# Designing a Minibinder for a Hemerythrin Domain-Containing Protein

A tryptophan stands out in the helical site considered here, on a hemerythrin domain-containing protein from a Deltaproteobacteria bacterium. Acidic residues precede it in the chain, and a largely nonpolar stretch follows.

Target sequence: MTIFELLARKHGEIDALFHQTHDALAASPDQARTWFDLLSANLIACMRAENAVVYPRFAHLAGLEDEVIQAIREHDRIEQAVNHLRLVPLTQDAWQGALTRLQVMVTNHVETEDWILFPVACLRLSTAEATKIGEEFAAYEPIAASVASPSITYDMEARCDLEWRAPAPTRFETAPPTVLIEHAA

Starting minibinder, 66 residues: MTDEERHDALIAELRERLKEALPDEEDLDRYVANIAENVSSLERLDRIVRKPAGMTPEEIAARLLG

Folding the sequences together gives this model.
């Protein structure tokens, strides 16, 4: 499976989790916390895996350095918005507005990936390269949300060989708990 | 119109809008196929098709080809 197919699936899962969180907020605030925790874990894992495994390869192999730098900045803003939302009580009306703003940020970011970054990378990468990146993403993404990593500062020369290859696994060497994935369906 | 028919119509429109910016037929086909295969949400696809609206072919080519 290529990186493009994997990311399309992940983006669809994140979209579904936004819908589930909005629906739960309207019906059951306790369930909304559960859905938001699942949404935020999946979103952060995807963004961290993109930063560590995907974006360095796109910048280096496909000549997309400026697009990657911008995408990483957008990831930082999205992660900050997720962390802020974790601190706001779900019973406040402002929480729904903040969730909607987060969704707009993610949607705009994913649109830029979908029509610029990913199709252009697809033109410039071989199928073998895209499949190898996909394998590395699939290995990294399940553990990325559990890793207490600082924000990755983009350094093209430092990241080509060592930084993306060295994330230390934690308790998630196996896939994340299936319960979270079942609720995302 | 079914969702599949709407998807295909949006892809055809995107291809038409990008034709002058990506004159190499193989590049255009691969670019559009990537979007068609990996953007299944009609809402997101509609927004993507609208992105080149108001841009000249030269502006689009600068974004896509560098």
């Amino acid at each position: 499976m290529t990186i493009f197919e994997l990311l399309a699936r992940k983006h669809g899962e994140i979209d579904a989790l936004f819908h589930q969180t909005h629906d739960a907020l309207a019906a059951s605030p306790d369930q909304a916390r559960t859905w938001f925790d699942l949404l935020s874990a999946n979103l952060i894992a995807c963004m961290r895996a993109e930063n560590a495994v995907v974006y360095p390869r796109f910048a280096h192999l496909a000549g997309l350095e400026d697009e990657v730098i911008q995408a990483i900045r957008e990831h930082d803003r999205i992660e900050q918005a997720v962390n802020h939302l974790r601190l706001v009580p779900l019973t406040q009306d402002a929480w729904q507005g903040a969730l909607t703003r987060l969704q707009v940020m993610v949607t705009n970011h994913v649109e830029t990936e979908d029509w610029i970054l990913f199709p252009v990378a697809c033109l410039r990468l071989s199928t073998a390269e895209a499949t190898k990146i996909g394998e590395e993403f699939a290995a990294y993404e399940p553990i990325a949300a559990s890793v207490a990593s600082p924000s990755i500062t983009y350094d093209m020369e430092a990241r080509c060989d060592l930084e993306w290859r060295a994330p230390a696994p934690t308790r998630f060497e196996t896939a994340p708990p299936t319960v979270l994935i079942e609720h995302a369906a | 119109m079914t969702d599949e028919e709407r998807h295909d119509a949006l892809i055809a429109e995107l291809r038409e809008r990008l034709k002058e910016a990506l004159p190499d037929e193989e590049d255009l086909d691969r670019y559009v196929a990537n979007i068609a295969e990996n953007v299944s949400s009609l809402e997101r696809l509609d927004r993507i098709v609208r992105k080149p609206a108001g841009m000249t072919p030269e502006e689009i080519a600068a974004r896509l080809l560098g």

All structures here are predicted, and every binding outcome is computed from them rather than measured.

In the starting model, binder helix 3 meets the target's Trp115 through Ile48, Lys51 and Pro52, while its basic residues pair with the target's Asp15 and Glu111. Binder helix 2 lies along the target's Pro119, Cys122 and Leu123, and helix 4 reaches Ile116 and Arg124. All mutations are in the binder. Each mutant is built on and compared with the current lead, initially the starting design.

## 1. Asp27Glu + Arg47Gln

Asp27Glu + Arg47Gln appears to impair predicted binding. In the current lead, Asp27 rests against the target's Leu123, and Arg47 forms a salt bridge with the target's Glu111. Glutamate lengthens the first side chain, while glutamine removes the charge of the second. The missing charge is a plausible cause, but the mutant cannot be placed reliably on the target, and neither mutation is kept.

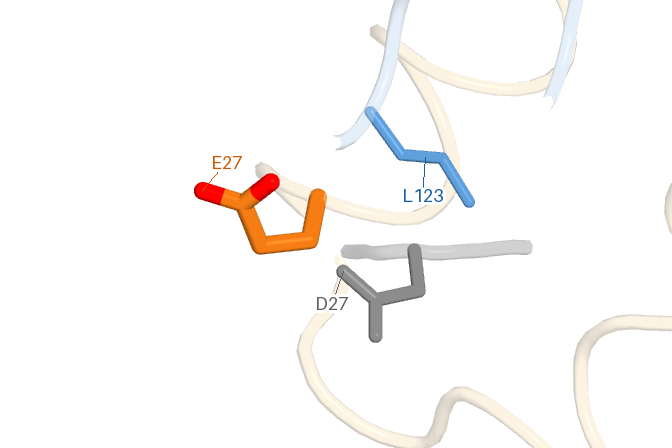
Asp27Glu beside target Leu123, overlaid on the current lead's pose, with the old side chain gray, the new one orange and target residues blue. Only one of the repeated predictions is pictured each time, with dashes for its possible hydrogen bonds; the text counts only contacts that most of the models share.

## 2. Arg17His + Leu65Ala

Under Arg17His + Leu65Ala, computed affinity moves sharply downward. Arg17, in helix 1, has no steady contact with the target, and Leu65, in helix 4, only grazes the target's Arg124. These contacts do not explain so large a loss, and the mutant's own pose is uncertain. The pair is dropped.

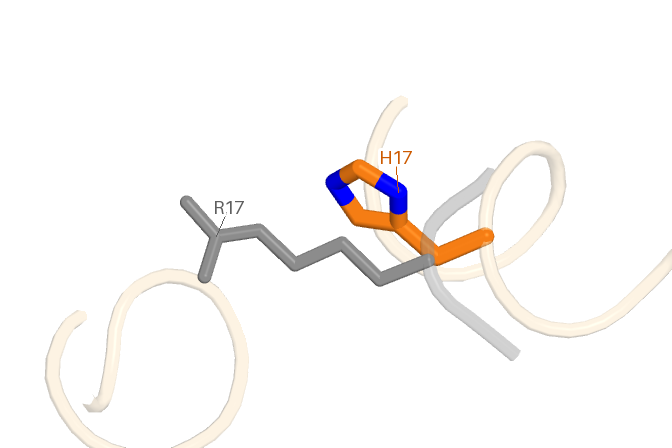
Arg17His overlaid on the current lead's pose, with no target residue near enough to draw.

## 3. Arg44Tyr + Arg47Leu

Next to the current lead, the Arg44Tyr + Arg47Leu mutant is predicted to bind far worse. The original arginines, both in helix 3, form salt bridges with the target's Asp15 and Glu111, respectively. No dependable pose emerges, but uncharged side chains presumably complement this acidic surface poorly. Both arginines stay.

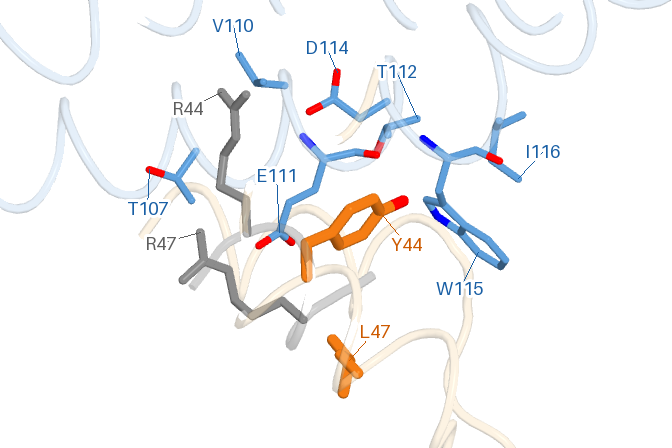
Arg44Tyr + Arg47Leu overlaid on the current lead's pose, near target Thr107, Val110, Glu111, Asp114 and Trp115.

## 4. Asn38Arg + Leu65Asp

The expected effect of Asn38Arg + Leu65Asp is weaker binding. Asn38 sits against the target's Phe4 and Ala8, where a long, charged arginine may fit badly. Aspartate, replacing the peripheral Leu65, could also unsettle the end of helix 4. With the mutant's placement unresolved, both ideas remain conjecture, and the current lead stands.

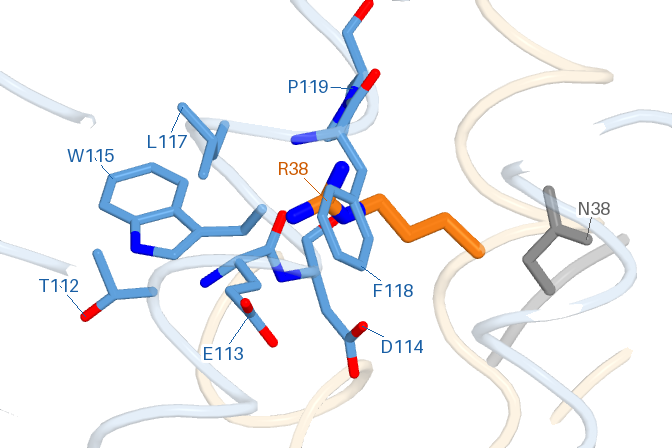
Asn38Arg overlaid on the current lead's pose, with target residues including Asp114, Trp115, Phe118 and Pro119.

## 5. Ile35Ala + Arg47Glu

Ile35Ala + Arg47Glu reads as a loss for predicted binding. Ile35, in helix 2, touches the target's Pro119, and alanine offers less nonpolar surface. Glutamate at position 47 reverses the charge that pairs with the target's Glu111. Poorer packing or repulsion could be responsible, though there is no trustworthy pose to check. Neither mutation is retained.

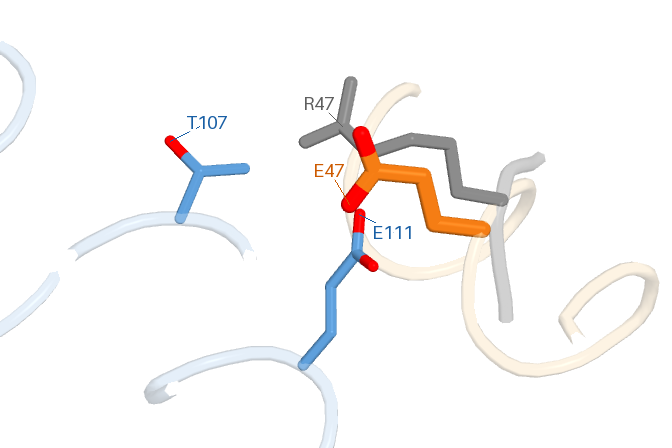
Arg47Glu overlaid on the current lead's pose, beside target Thr107 and Glu111.

## 6. Arg30Ile + Tyr31Asp

Arg30Ile + Tyr31Asp appears to impair modelled binding severely. From helix 2, Arg30 hydrogen-bonds to the target backbone at Cys122 and Leu123. Tyr31 does so at Trp115, while also covering Pro119 and Leu123. Isoleucine has no side-chain donor, and aspartate puts a charge in place of an aromatic ring. The new contacts are unknown, but both hydrogen bonding and packing probably suffer. The mutant is discarded.

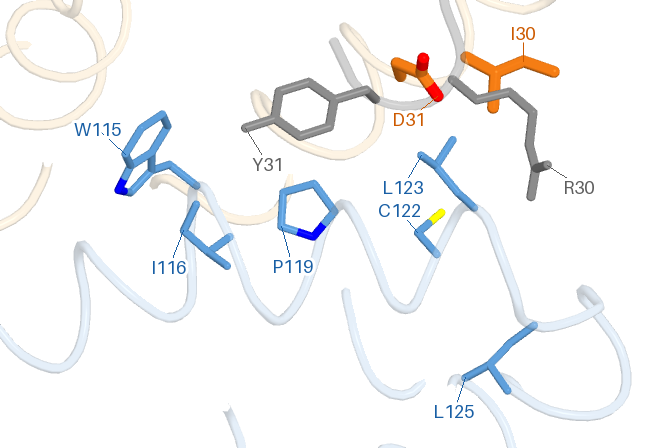
Arg30Ile + Tyr31Asp overlaid on the current lead's pose, near target Trp115, Pro119, Cys122 and Leu123.

## 7. Asn38Trp + Ile48Val

Under Asn38Trp + Ile48Val, predicted affinity falls. Tryptophan may be too bulky for the place Asn38 occupies by the target's Phe4 and Ala8, while valine shortens a side chain lying against the target's Asp114 and Trp115. The modelled complex is too uncertain to distinguish these effects, and the current lead is unchanged.

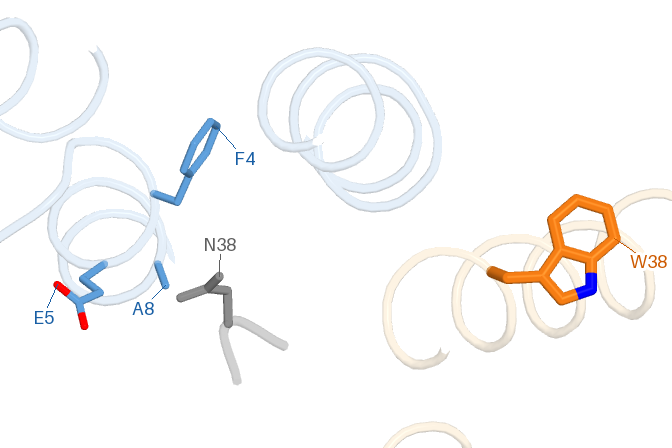
Asn38Trp overlaid on the current lead's pose, beside target Phe4, Glu5 and Ala8.

## 8. Arg44Ala + Lys51Phe

Compared with the current lead, Arg44Ala + Lys51Phe is computed to bind much worse. Arg44 pairs with the target's Asp15, and Lys51 pairs with the target's Glu111 while leaning on Trp115. Neither replacement can form a salt bridge. Although the mutant has no reliable pose, the result again suggests that helix 3 needs positive charge. Both mutations are set aside.

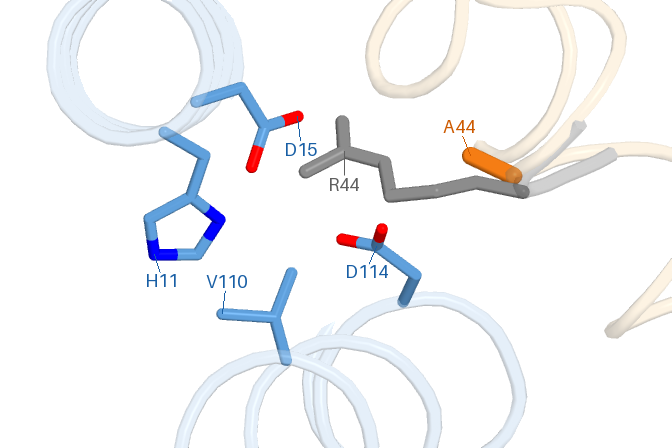
Arg44Ala overlaid on the current lead's pose, near target His11, Asp15, Val110 and Asp114.

## 9. Asp27Thr + Leu65Pro

Asp27Thr + Leu65Pro is expected to weaken binding. Asp27 contacts the target's Leu123, whereas Leu65 scarcely reaches the target. Branched threonine might disturb helix 2, and proline, lacking a backbone NH, might fray helix 4. The mutant's contacts cannot be established, and the starting design remains the current lead.

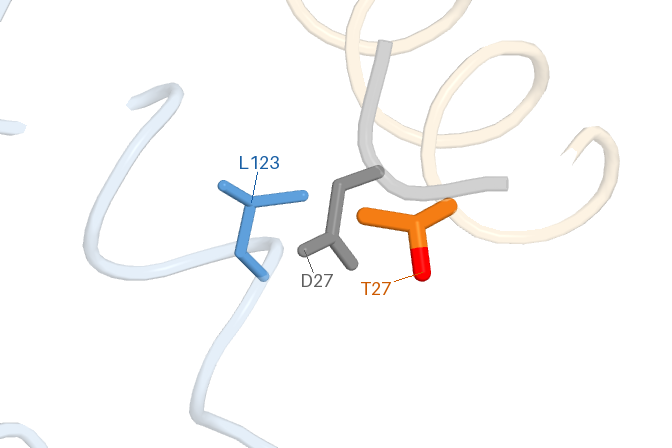
Asp27Thr overlaid on the current lead's pose, beside target Leu123.

## 10. Leu14Val + Pro52Leu

Leu14Val + Pro52Leu amounts to a large gain for predicted binding. Position 14, in helix 1, makes no steady target contact before or after. Leu52, like the proline it replaces, meets the target's Trp115, and binder Met55 now joins it. Binder Tyr31 also gains packing against the target's Val120, and Arg47 a hydrogen bond to the target's Asn108.

Leucine may cover the indole ring better and let helix 3 settle more favorably, although a contribution from Val14 cannot be excluded. Both mutations are carried forward in the new current lead.

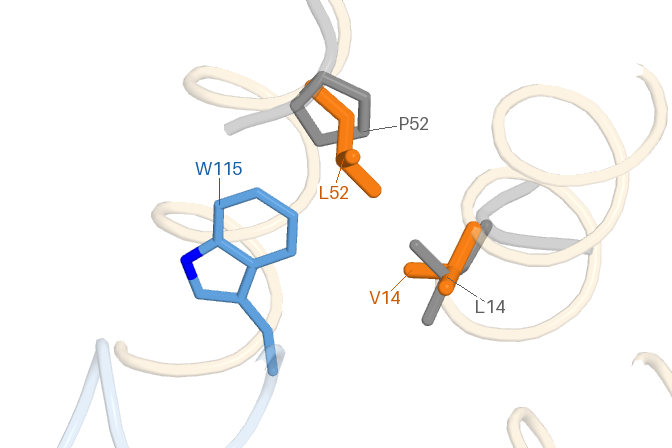
Leu14Val + Pro52Leu, shown with target Trp115.

## 11. Asn34His + Leu64Ile

Asn34His + Leu64Ile appears to improve predicted binding. His34 keeps the asparagine's contacts with the target's Pro119 and Cys122 and adds Phe4 and Phe118, aromatic neighbors suited to a flat imidazole. Where Leu64 only brushes the target in the current lead, Ile64 packs against Ile116 and Val120 and makes a backbone hydrogen bond to Arg124.

Elsewhere, binder Ile48 gains contact with target Asp114, while Ile35 leaves target Trp115, Asn38 leaves target Ala8, and Lys51 loses its salt bridge. The added packing seemingly outweighs these losses. This mutant becomes the current lead.

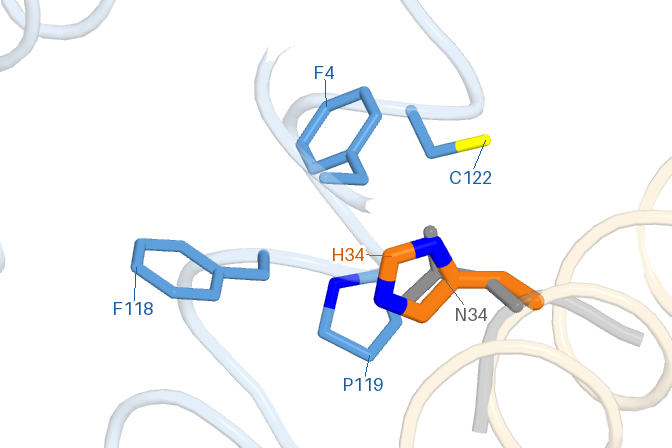
Asn34His among target Phe4, Phe118, Pro119 and Cys122.

## 12. Val39His + Ile48Val

Under Val39His + Ile48Val, computed affinity hardly moves. Val39, in a loop, touches the target's Asp114, whereas His39 merely skims Ala8. Val48 preserves the contacts with the target's Asp114 and Trp115. Binder Ser40 picks up target His11 as Ile64 loses target Ile116, so the changes may offset one another. Neither mutation is adopted.

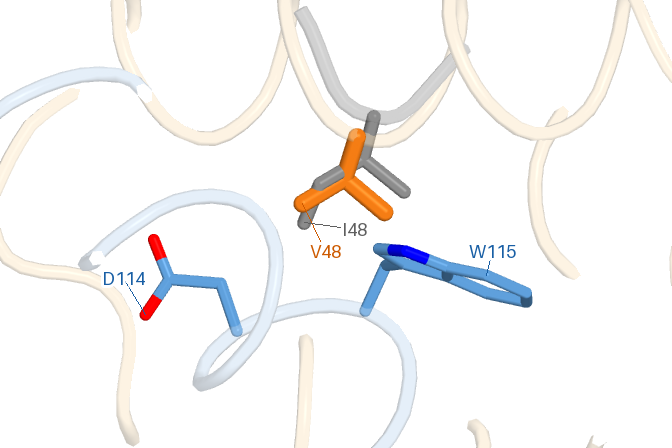
Ile48Val beside target Asp114 and Trp115.

## 13. Asp27Met + His34Trp

Next to the current lead, Asp27Met + His34Trp is predicted to bind worse. Met27 retains little of the aspartate's contact with the target's Leu123. Trp34 keeps the histidine's partners and adds target Asp114, but its neighbors pay: Arg30 loses its hydrogen bond to target Cys122, and Ile35 and Asn38 lose target Pro119 and Phe4, respectively. The larger ring may prop helix 2 away, though Met27 could also contribute. The pair is dropped.

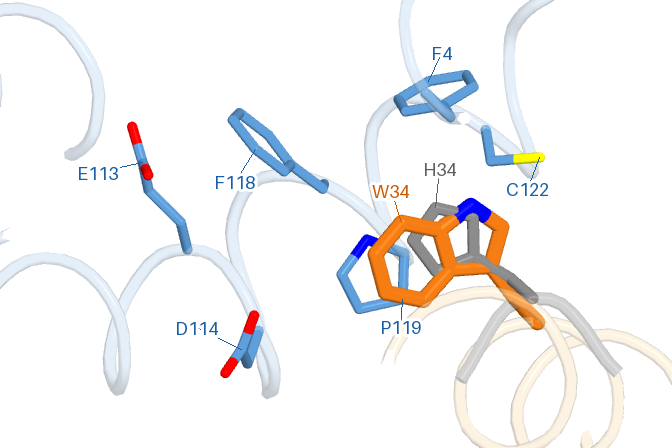
His34Trp among target Phe4, Asp114, Phe118, Pro119 and Cys122.

## 14. Ile35Met + Ser41Asn

Ile35Met + Ser41Asn is expected to leave binding about as strong as before. Position 35 trades the target's Pro119 for Trp115, and loop residue Asn41 hydrogen-bonds to target Asp15, where serine has no steady partner. Helix 3 gains contacts, including the Lys51 salt bridge, but binder Tyr31, Arg47 and Ile64 each lose some packing. The exchange seems even, and the current lead is retained.

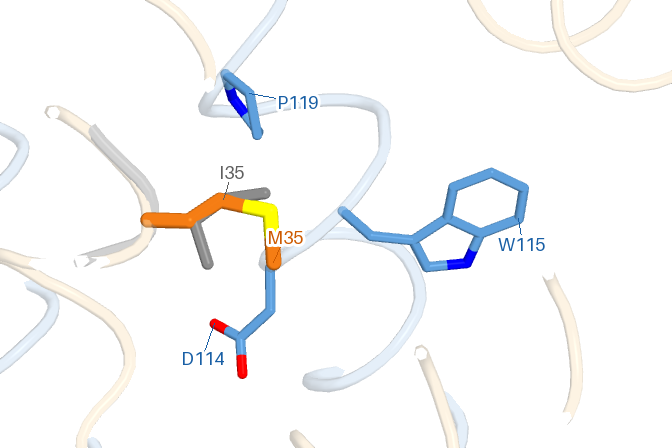
Ile35Met near target Asp114, Trp115 and Pro119.

## 15. His34Asn + Ile48Val

His34Asn + Ile48Val is essentially neutral for predicted binding. Asn34 gives up the target's Phe4 and Phe118, while Val48 holds Asp114 and Trp115. Binder Asn38 regains target Ala8, and Ile64 loses target Ile116. Histidine thus seems dispensable, hinting that Leu64Ile matters more in mutant 11, though the accompanying valine prevents a clean comparison. The current lead stays.

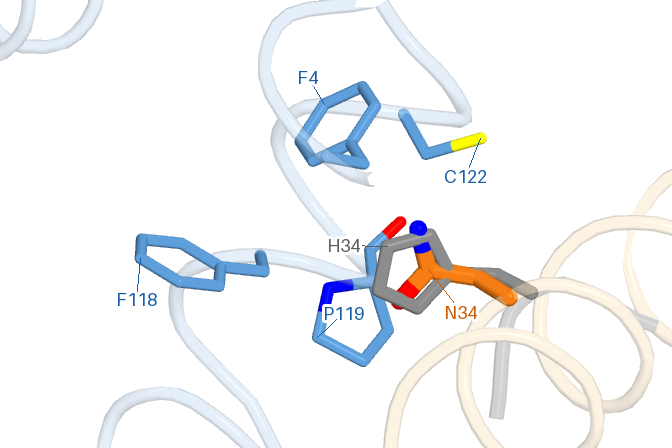
His34Asn with target Phe4, Phe118, Pro119 and Cys122.

## 16. Asn38Val + Ile64Tyr

Asn38Val + Ile64Tyr appears to impair computed binding greatly. Asn38 touches the target's Phe4 and hydrogen-bonds to the backbone of Glu5, a bond valine's side chain cannot make. Tyrosine may overfill the space Ile64 occupies against the target's Ile116 and Val120. No clear binding mode emerges to separate these possibilities, and neither mutation is kept.

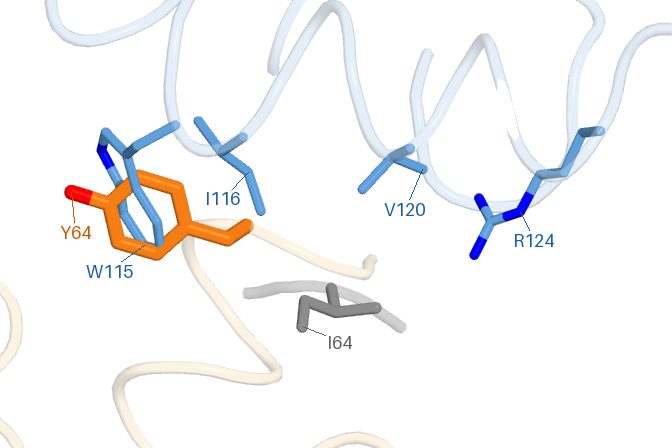
Ile64Tyr overlaid on the current lead's pose, near target Trp115, Ile116, Val120 and Arg124.

## What the target wants from a binder

The best design is mutant 11, which carries Leu14Val + Asn34His + Pro52Leu + Leu64Ile and is predicted, with a confidently modelled interface, to bind far better than the start.

Final sequence: MTDEERHDALIAEVRERLKEALPDEEDLDRYVAHIAENVSSLERLDRIVRKLAGMTPEEIAARILG

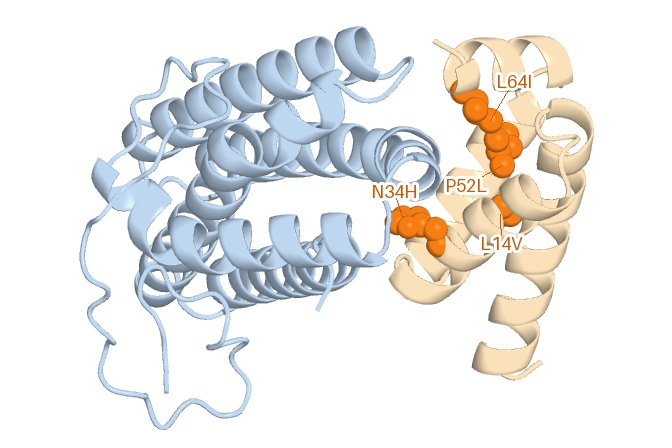
The final complex, with the target pale blue, the binder pale orange and side chains that differ from the start as orange spheres.

The predictions favor surrounding the target's Trp115 with nonpolar surface, supplied by binder Ile48, Leu52, Met55 and probably the stem of Lys51. Beside this cluster, they favor an aliphatic side chain at position 64, against the target's Ile116 and Val120. On helix 2, they favor keeping Arg30 and Tyr31, which combine packing with hydrogen bonds to the target backbone, along with compact, polar Asp27 and Asn38. On helix 3, they favor positive charge at positions 44 and 47, opposite the target's Asp15 and Glu111.

Histidine or asparagine at 34, isoleucine or methionine at 35, and isoleucine or valine at 48 all seem tolerated. The predictions argue against stripping helix 3 of its basic residues, placing bulky side chains at 34, 38 or 64, and replacing Leu65 despite its marginal contact. Because the mutations come in pairs, each of these single-position preferences remains an inference.